# Side-chain requirements of a minibinder against a ferritin family protein

The target was a ferritin family protein from a Clostridiaceae bacterium. Its site was a largely helical surface, on which aliphatic and aromatic side chains lay among charged and polar ones.

Target sequence: MRKDLEILQQGMLNEVEGATFYRLAAEKAEDEEIKENFLTLAEEEDSHYSYLKKMFEAIAEDKKVDFESFVNQVDSPKIFRWGMKEADNPELLVTVYGLAIQNEKKSIDFYRDMQKEVESEDVLKLLKQLEEWEYAHLKQFLPLYDYYKDEWWSDQSFAPF

Starting minibinder, 63 residues: QDELIDKLLKNFDKLFKDYLEFIRNNFNPSLPKEQFPQFEKKLKRIFKDIKKDFKEKLKKKFQ

Co-folded model of the target and the binder:
């Protein structure tokens, strides 16, 4: 259980970091739809923090957790419309989406790897759910990255014809 | 706390390091390999600005 508490604390830190980054990304967004998407992502990361914190407190107090009650009250991650438009500053967008991908991969790897280490069945279920939620975020960033990566790198290439 | 902010900034530096490694391992055929050092330099400059803004948001969050 002490290991479980350390894992939950690190998860909470990861979610704070991610939520803060997505709020920064919202401030840098070029249009309102992209801004709202990043703000919603930040709120989803805040919800992940809250679930980790509730689990931490329950384990620390030796209480049972009704995990099904947590999960059933939460909607699946939002699937956003990102509007893949030509960007005024594709270098910035490529960097922002690249960092978002690494943030989601870090969280996925952490939650997946820690499933092998946790002792509580309730913590295990939470980590499995968090891995799935973060994977849903990753899947949205990959095509955005490819689109703006190609736009920026095309601007660096010579026009052949 | 300054200590927490410093830890989060180190984690942010690692995210960027992993991003650079990801790009290097998945090199885009449209970007000539000899231009990669200049490409990295541009990304490091962009990241420096992003990190500055990220640090300020962390300070506000933990005030």
């Amino acid at each position: 259980m002490r290991k479980d508490l350390e894992i939950l604390q690190q998860g909470m830190l990861n979610e704070v970091e991610g939520a803060t980054f997505y709020r920064l990304a919202a401030e840098k967004a070029e249009d309102e739809e992209i801004k709202e998407n990043f703000l919603t992502l930040a709120e989803e990361e805040d919800s992940h923090y809250s679930y980790l914190k509730k689990m931490f407190e329950a384990i620390a107090e030796d209480k049972k957790v009704d995990f099904e009650s947590f999960v059933n009250q939460v909607d699946s991650p939002k699937i956003f419309r990102w509007g893949m438009k030509e960007a005024d500053n594709p270098e910035l967008l490529v960097t922002v989406y690249g960092l978002a991908i690494q943030n989601e991969k870090k969280s996925i790897d952490f939650y997946r790897d820690m499933q092998k280490e946790v002792e509580s069945e309730d913590v295990l279920k939470l980590l499995k759910q968090l891995e799935e939620w973060e994977y849903a975020h990753l899947k949205q960033f990959l095509p955005l990255y490819d689109y703006y990566k190609d736009e920026w790198w095309s601007d660096q290439s010579f026009a052949p014809f | 706390q300054d200590e927490l902010i410093d830890k989060l900034l180190k984690n942010f530096d690692k995210l960027f390091k992993d991003y650079l490694e990801f790009i290097r391992n998945n090199f885009n055929p449209s970007l000539p390999k000899e231009q990669f050092p200049q490409f990295e330099k541009k990304l490091k400059r962009i990241f420096k600005d992003i990190k500055k803004d990220f640090k300020e948001k962390l300070k506000k969050k933990f005030q």

The binder presented two helices joined by a loop. Helix 1 ran from target E17 past target L99 to target Y145, and the loop met target W153. Helix 2 returned across target W152, T95 and L24 to end at target V16.

All structures and outcomes here were predicted by computation, and no binding was measured. Each mutant was built on the running best, initially the starting design, and compared with it. Residues belong to the binder unless marked as the target's.

## The central faces of the helices and the loop

The first mutant combined F22M in helix 1 with I46V in helix 2. F22 had rested on target Y145, and I46 on target E91, L92 and T95. Predicted binding was enhanced, and both replacements were carried forward. M22 and V46 kept the same partners, while K42 gained a contact with target E91. A flexible methionine or a smaller valine may have let the helices settle more comfortably, but their effects were not separated.

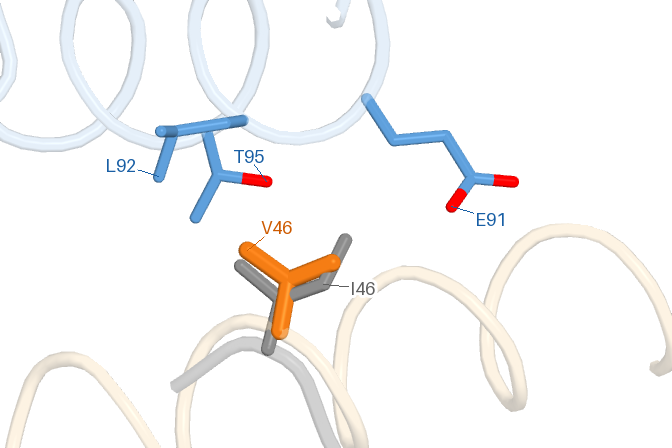
I46V beside target E91, L92 and T95, with the old side chain in gray, the new one in orange and target residues in blue. The close-ups each come from a single predicted structure, whose polar contacts are dashed; a bond that most other predictions lack is treated as absent in the text.

F47Q put an amide in place of the helix 2 ring that lay against target L99. This form was predicted to perform far worse than the running best. Q47 made no lasting contact, and the contacts of D18 with target Q102 and K42 with target E91 lapsed, although I23 reached target F161. Polar glutamine was probably a poor cover for the hydrophobic leucine.

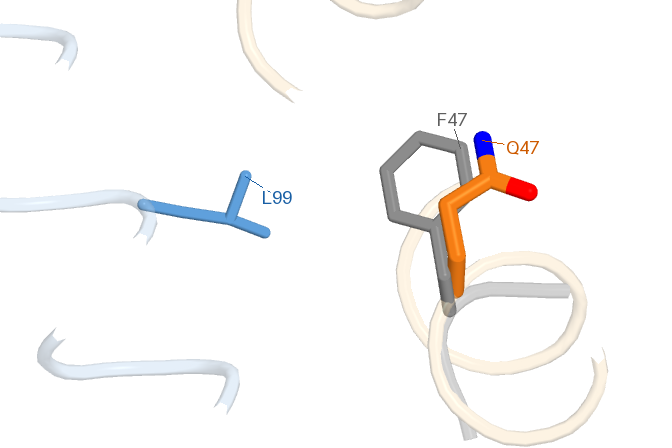
F47Q beside target L99.

L8N and L15T changed two leucines of helix 1. L8 had touched target L13 and E17, and L15 target Q102, N103 and K106. The binder bearing both was expected to stick far less well than the running best. N8 retained only target L13, while T15 touched target Q102 and hydrogen-bonded to target K106. Leucine can pack against the carbon stems of polar residues, and the new bond apparently did not repay the packing lost at one or both positions.

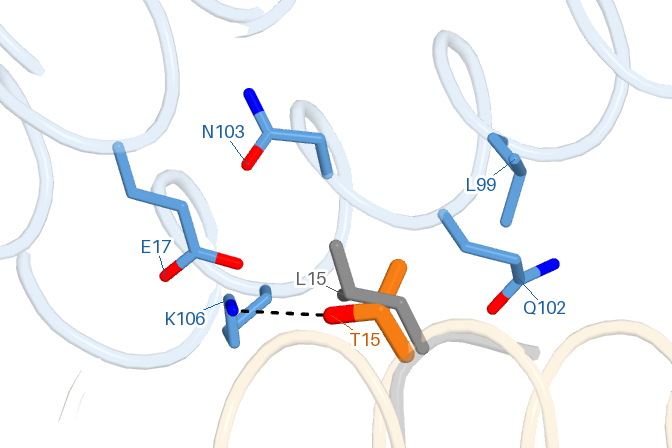
L15T among target E17, L99, Q102, N103 and K106.

L31Y, in the loop, was paired with F47Q. The original residues had contacted target W153 and L99, respectively. With these in place, modeled binding was far weaker than for the running best. Y31 lay against target F158 instead, and Q47 again lacked a steady partner. F47Q alone had caused a large loss, so the result said little about the tyrosine except that it offered no rescue.

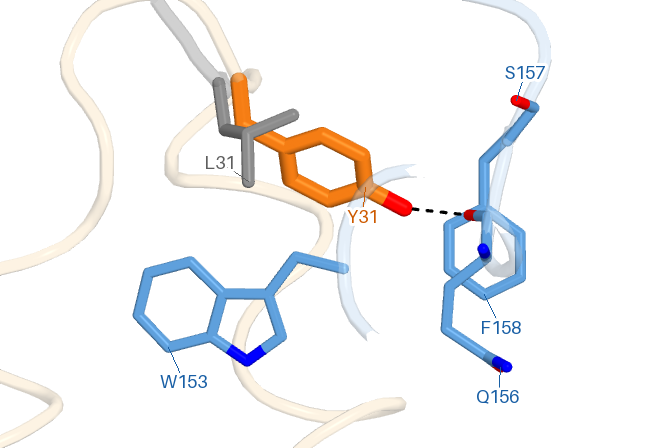
L31Y with target W153, Q156, S157 and F158.

## The helices toward the termini

K57M replaced a helix 2 lysine that lay along target R23, L24 and E27 and formed a salt bridge with the glutamate. When it was modeled, the complex was destabilized. M57 kept those neighbors and added target T20, but could not pair with a charge. The salt bridge seemed to be worth more than the added packing in this background.

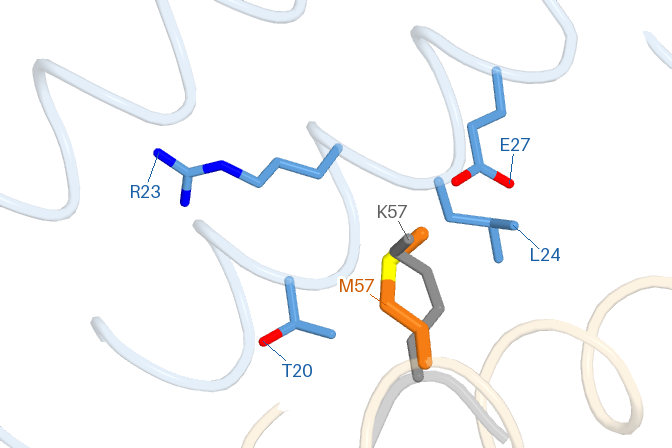
K57M with target T20, R23, L24 and E27.

L8I and L15M altered the leucines facing target L13 and E17 and target Q102, N103 and K106, respectively. Predicted binding was preserved, and the running best stayed unchanged. I8 kept its partners, while M15 exchanged target K106 for target L99. Set beside the earlier polar pair, this suggested that hydrophobic bulk mattered more than exact shape at one or both sites.

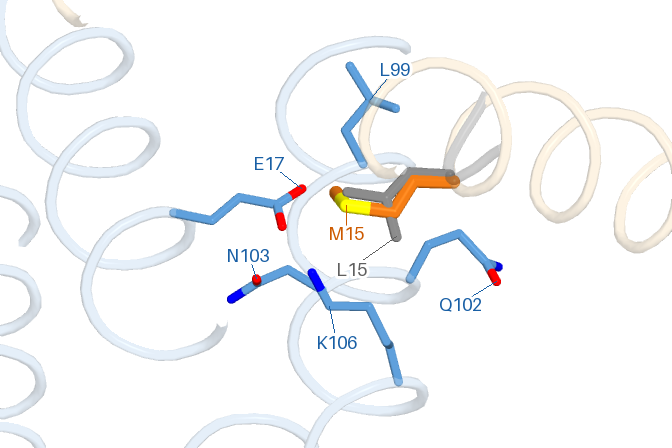
L15M among target E17, L99, Q102, N103 and K106.

V46L and K61E changed the valine seated on target E91, L92 and T95 and the lysine touching target V16. This form was computed to perform far worse than the running best. The binder could not be placed reliably, so no contacts were available to explain the result. Crowding by leucine and the charge reversal were both possible causes.

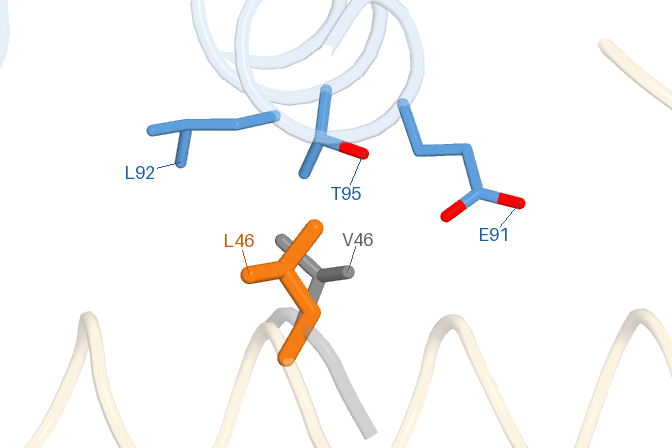
V46L with target E91, L92 and T95.

R45F was combined with F62N. R45 had no regular partner on the target, whereas F62 covered target V16. The resulting binder was predicted to stick less well than the running best. Neither new residue held a contact, V46 lost target E91, and K61 came near the like charge of target R23. Uncovering the target valine was a plausible cause, although R45F could have contributed.

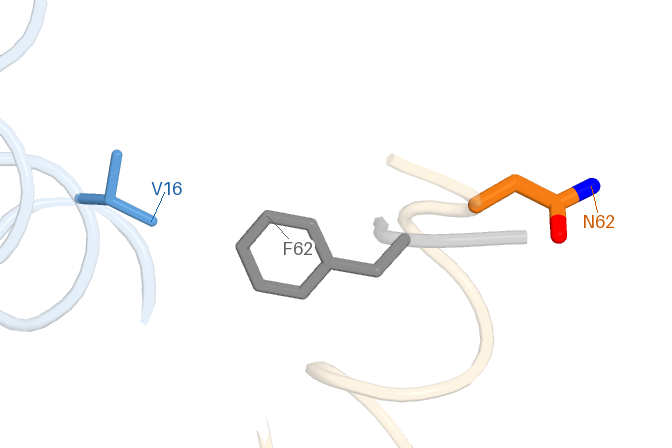
F62N beside target V16.

L58S shortened the helix 2 side chain resting on target T20. With serine in place, predicted binding was far weaker than for the running best. S58 no longer engaged the target, and contacts shifted elsewhere: N11 reached target E17 and K106, while Y19 and I50 lost target T95. The leucine may therefore have helped to seat the binder as a whole.

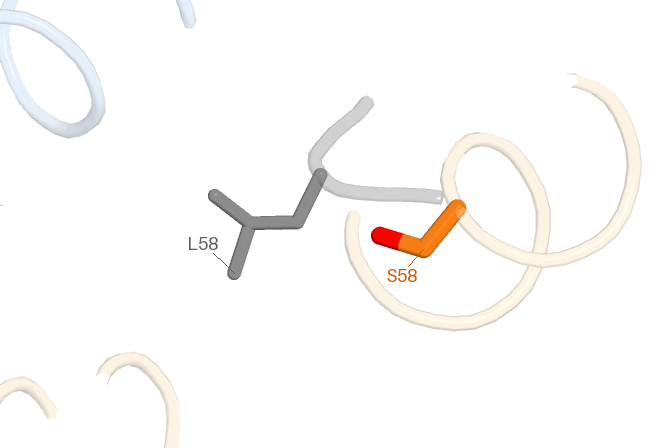
L58S, with the old binder laid onto the new pose and no target residue near enough to draw.

F54I removed a helix 2 ring that spanned target T20, F21 and L24. In the model, the complex was greatly destabilized. I54 reached only target L24, and L4, D18 and K61 also lost contacts. The shorter, branched side chain probably could not fill the patch that phenylalanine had covered.

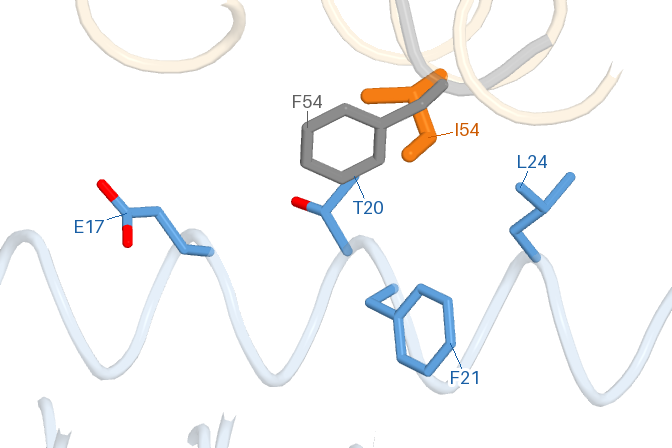
F54I with target E17, T20, F21 and L24.

## The loop and the opposite end of the interface

F27H changed a loop residue that had no persistent target contact. Computed binding was enhanced, and this mutant became the running best. H27 likewise had no steady partner, although distant D53 gained packing against target K28. The local contacts did not explain the improvement, which may have reflected a change in how the loop sat.

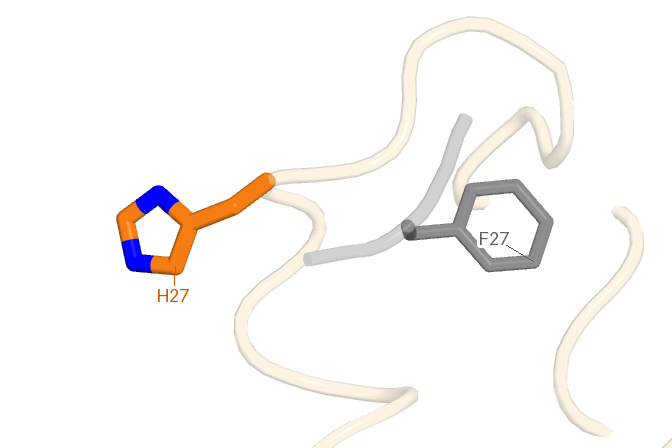
F27H, with the old binder superimposed on the new pose and no target residue within drawing range.

F54H and F62Y made two rings more polar, one lying on target T20, F21 and L24 and the other on target V16. This form was expected to perform far worse than the running best. H54 lost target F21, Y62 only grazed target V16, and the hydrogen bond from Y19 to target Y145 disappeared. The loss of target F21 echoed F54I and pointed to position 54, without clearing F62Y.

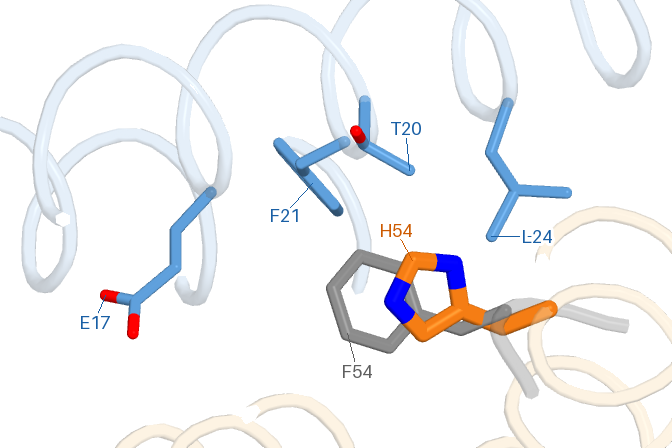
F54H with target E17, T20, F21 and L24.

N11G removed a helix 1 side chain that, in the running best, touched and hydrogen-bonded to target E17. The binder bearing it was predicted to stick far less well. G11 only brushed target E17 and K106, and D53 lost its packing on target K28. Both the missing bond and the tendency of glycine to loosen helices could have been responsible.

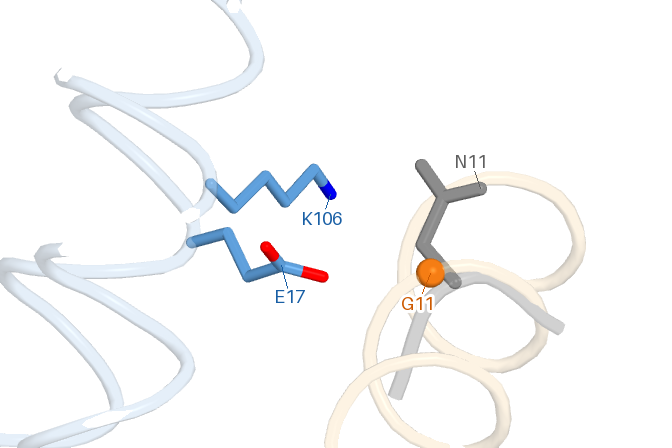
N11G beside target E17 and K106.

## The target's aromatic patch and the helical contacts beyond it

F39H altered the helix 2 ring that met target W152, W153 and Q156. With histidine in place, modeled binding was about the same as for the running best, and the replacement was not kept. H39 retained target W152 and Q156 but lost target W153. A fully hydrophobic ring thus appeared unnecessary here.

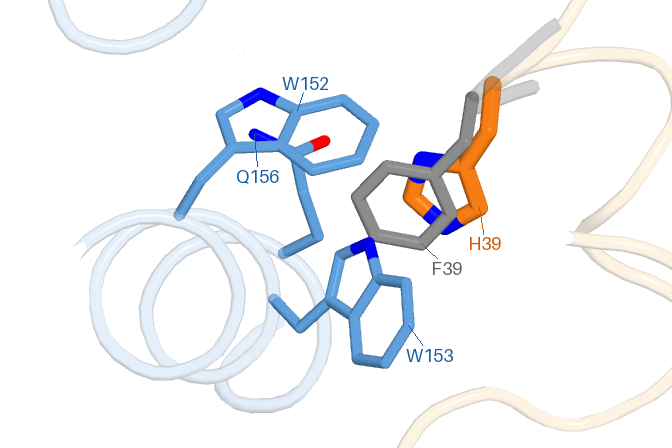
F39H with target W152, W153 and Q156.

Y19L and F39K came together. Y19 had lain on target G98 and Y145, hydrogen-bonding to that tyrosine and to the backbone of target V94, while F39 had met target W152, W153 and Q156. When the pair was modeled, the complex was stabilized, and both were carried forward. L19 kept the packing without the hydrogen bonds. K39 lay against both tryptophans and hydrogen-bonded to the backbone of target W152. Elsewhere, K7 bonded to target Q10, F12 reached target L99 and M22 reached target I101. Lysine can suit tryptophan through its long carbon stem and positive charge, and the smaller leucine may have let helix 1 settle, but neither could be credited alone.

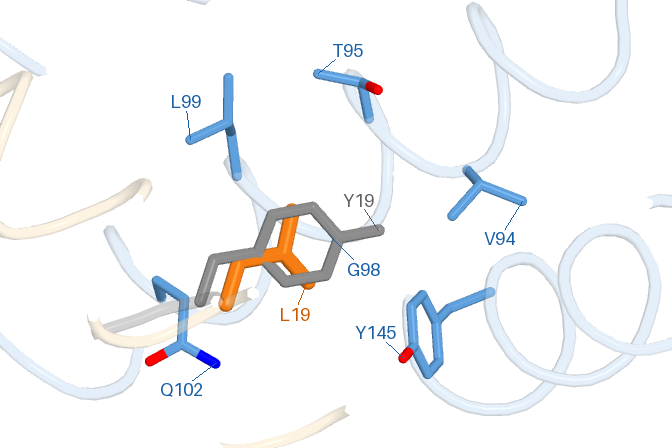
Y19L among target V94, T95, G98, L99, Q102 and Y145.

L43I was paired with K57M. L43 had touched target E91, V94 and W152, and K57 had touched target T20, R23, L24 and E27, with a salt bridge to the last. Predicted binding was preserved, and the pair was not adopted. I43 kept only target W152, M57 kept the packing without the bridge, and L19 gained target T95 and L99. Since K57M alone had been unfavorable, its cost either depended on the background or was offset here.

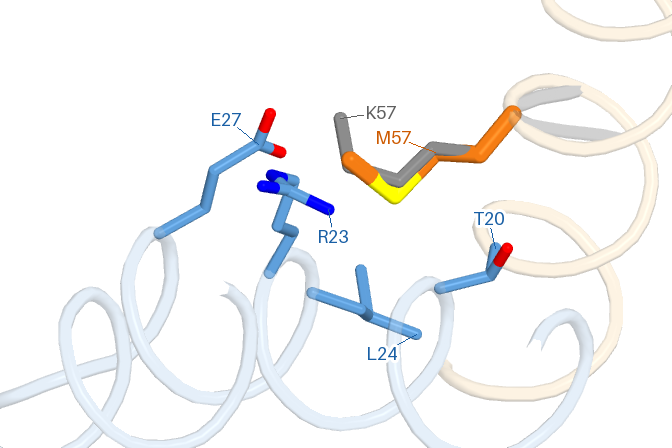
K57M beside target T20, R23, L24 and E27.

I23F, in helix 1, was combined with L43I. Both original residues had contacted target W152, and L43 also target E91 and V94. This form was predicted to perform on a par with the running best, which was retained. F23 spread over target K149, W152 and W153, and N26 hydrogen-bonded to target K149. However, I43 again held only target W152, F12 lost target L99 and L19 lost target Y145, so gains and losses may have canceled.

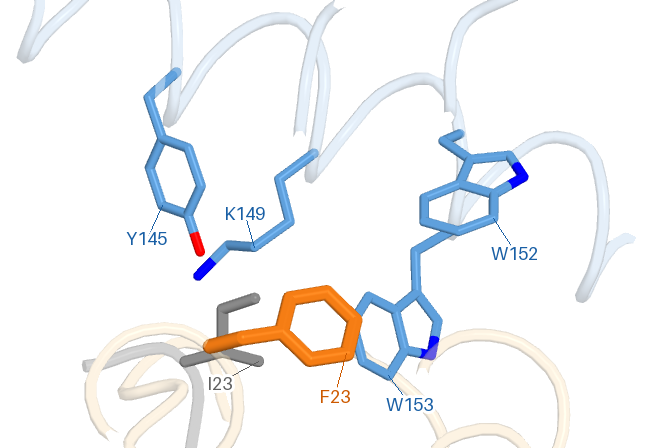
I23F with target Y145, K149, W152 and W153.

L15Q replaced the leucine lying across target Q102, N103 and K106. The binder bearing it was expected to stick about as well as the running best, and did not displace it. Q15 touched only target Q102. Position 15 thus seemed to tolerate a long polar side chain, suggesting that the earlier loss with L8N and L15T arose from position 8 or from the short, branched shape of threonine.

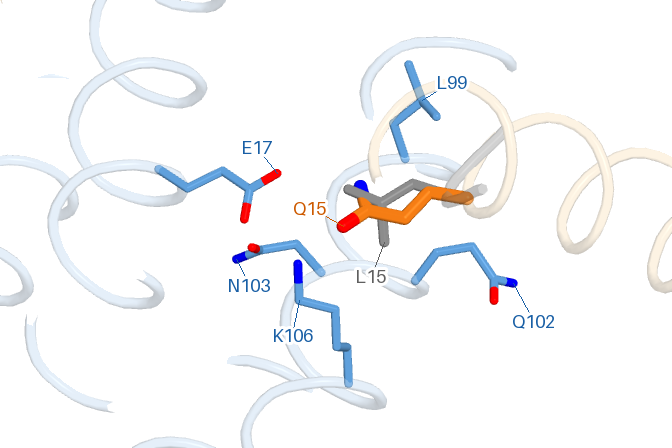
L15Q among target E17, L99, Q102, N103 and K106.

## The whole interface

The best design overall carried Y19L, F22M, F27H, F39K and I46V. Its predicted binding was far better than that of the starting design, and its interface was modeled with confidence. In this complex, H27 had joined N28 and L31 against target W153.

Final sequence: QDELIDKLLKNFDKLFKDLLEMIRNNHNPSLPKEQFPQKEKKLKRVFKDIKKDFKEKLKKKFQ

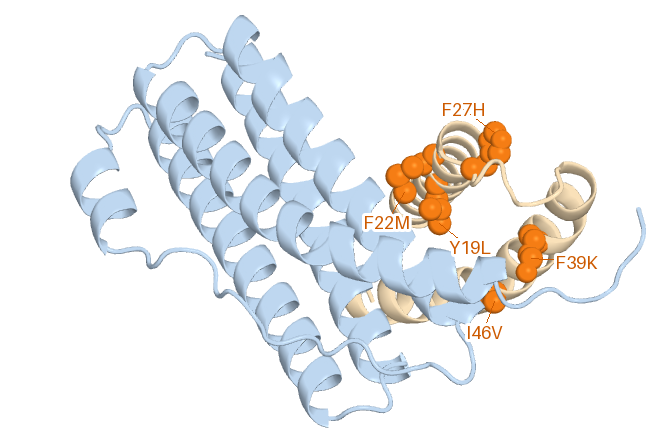
The final complex, with the target in pale blue, the binder in pale orange and side chains that differ from the start as orange spheres.

The predictions favored a binder anchored by large hydrophobic side chains on helix 2: F47 on target L99, F54 across target T20, F21 and L24, and L58 on target T20. A single replacement at each was very costly. They also favored asparagine over glycine at position 11 near target E17 and, less consistently, lysine at 57 opposite target E27.

Paired replacements gave more tentative support to an aliphatic residue at position 8, phenylalanine at 62, valine at 46, leucine at 19 and methionine at 22 beside target Y145, and lysine at 39 against the target tryptophans. Histidine was preferred to phenylalanine at loop position 27, while positions 15, 23, 39 and 43 allowed some variety. Extra contacts or hydrogen bonds did not by themselves ensure better predicted binding. The changes most clearly disfavored were glycine at position 11 and smaller or more polar side chains at the hydrophobic anchors.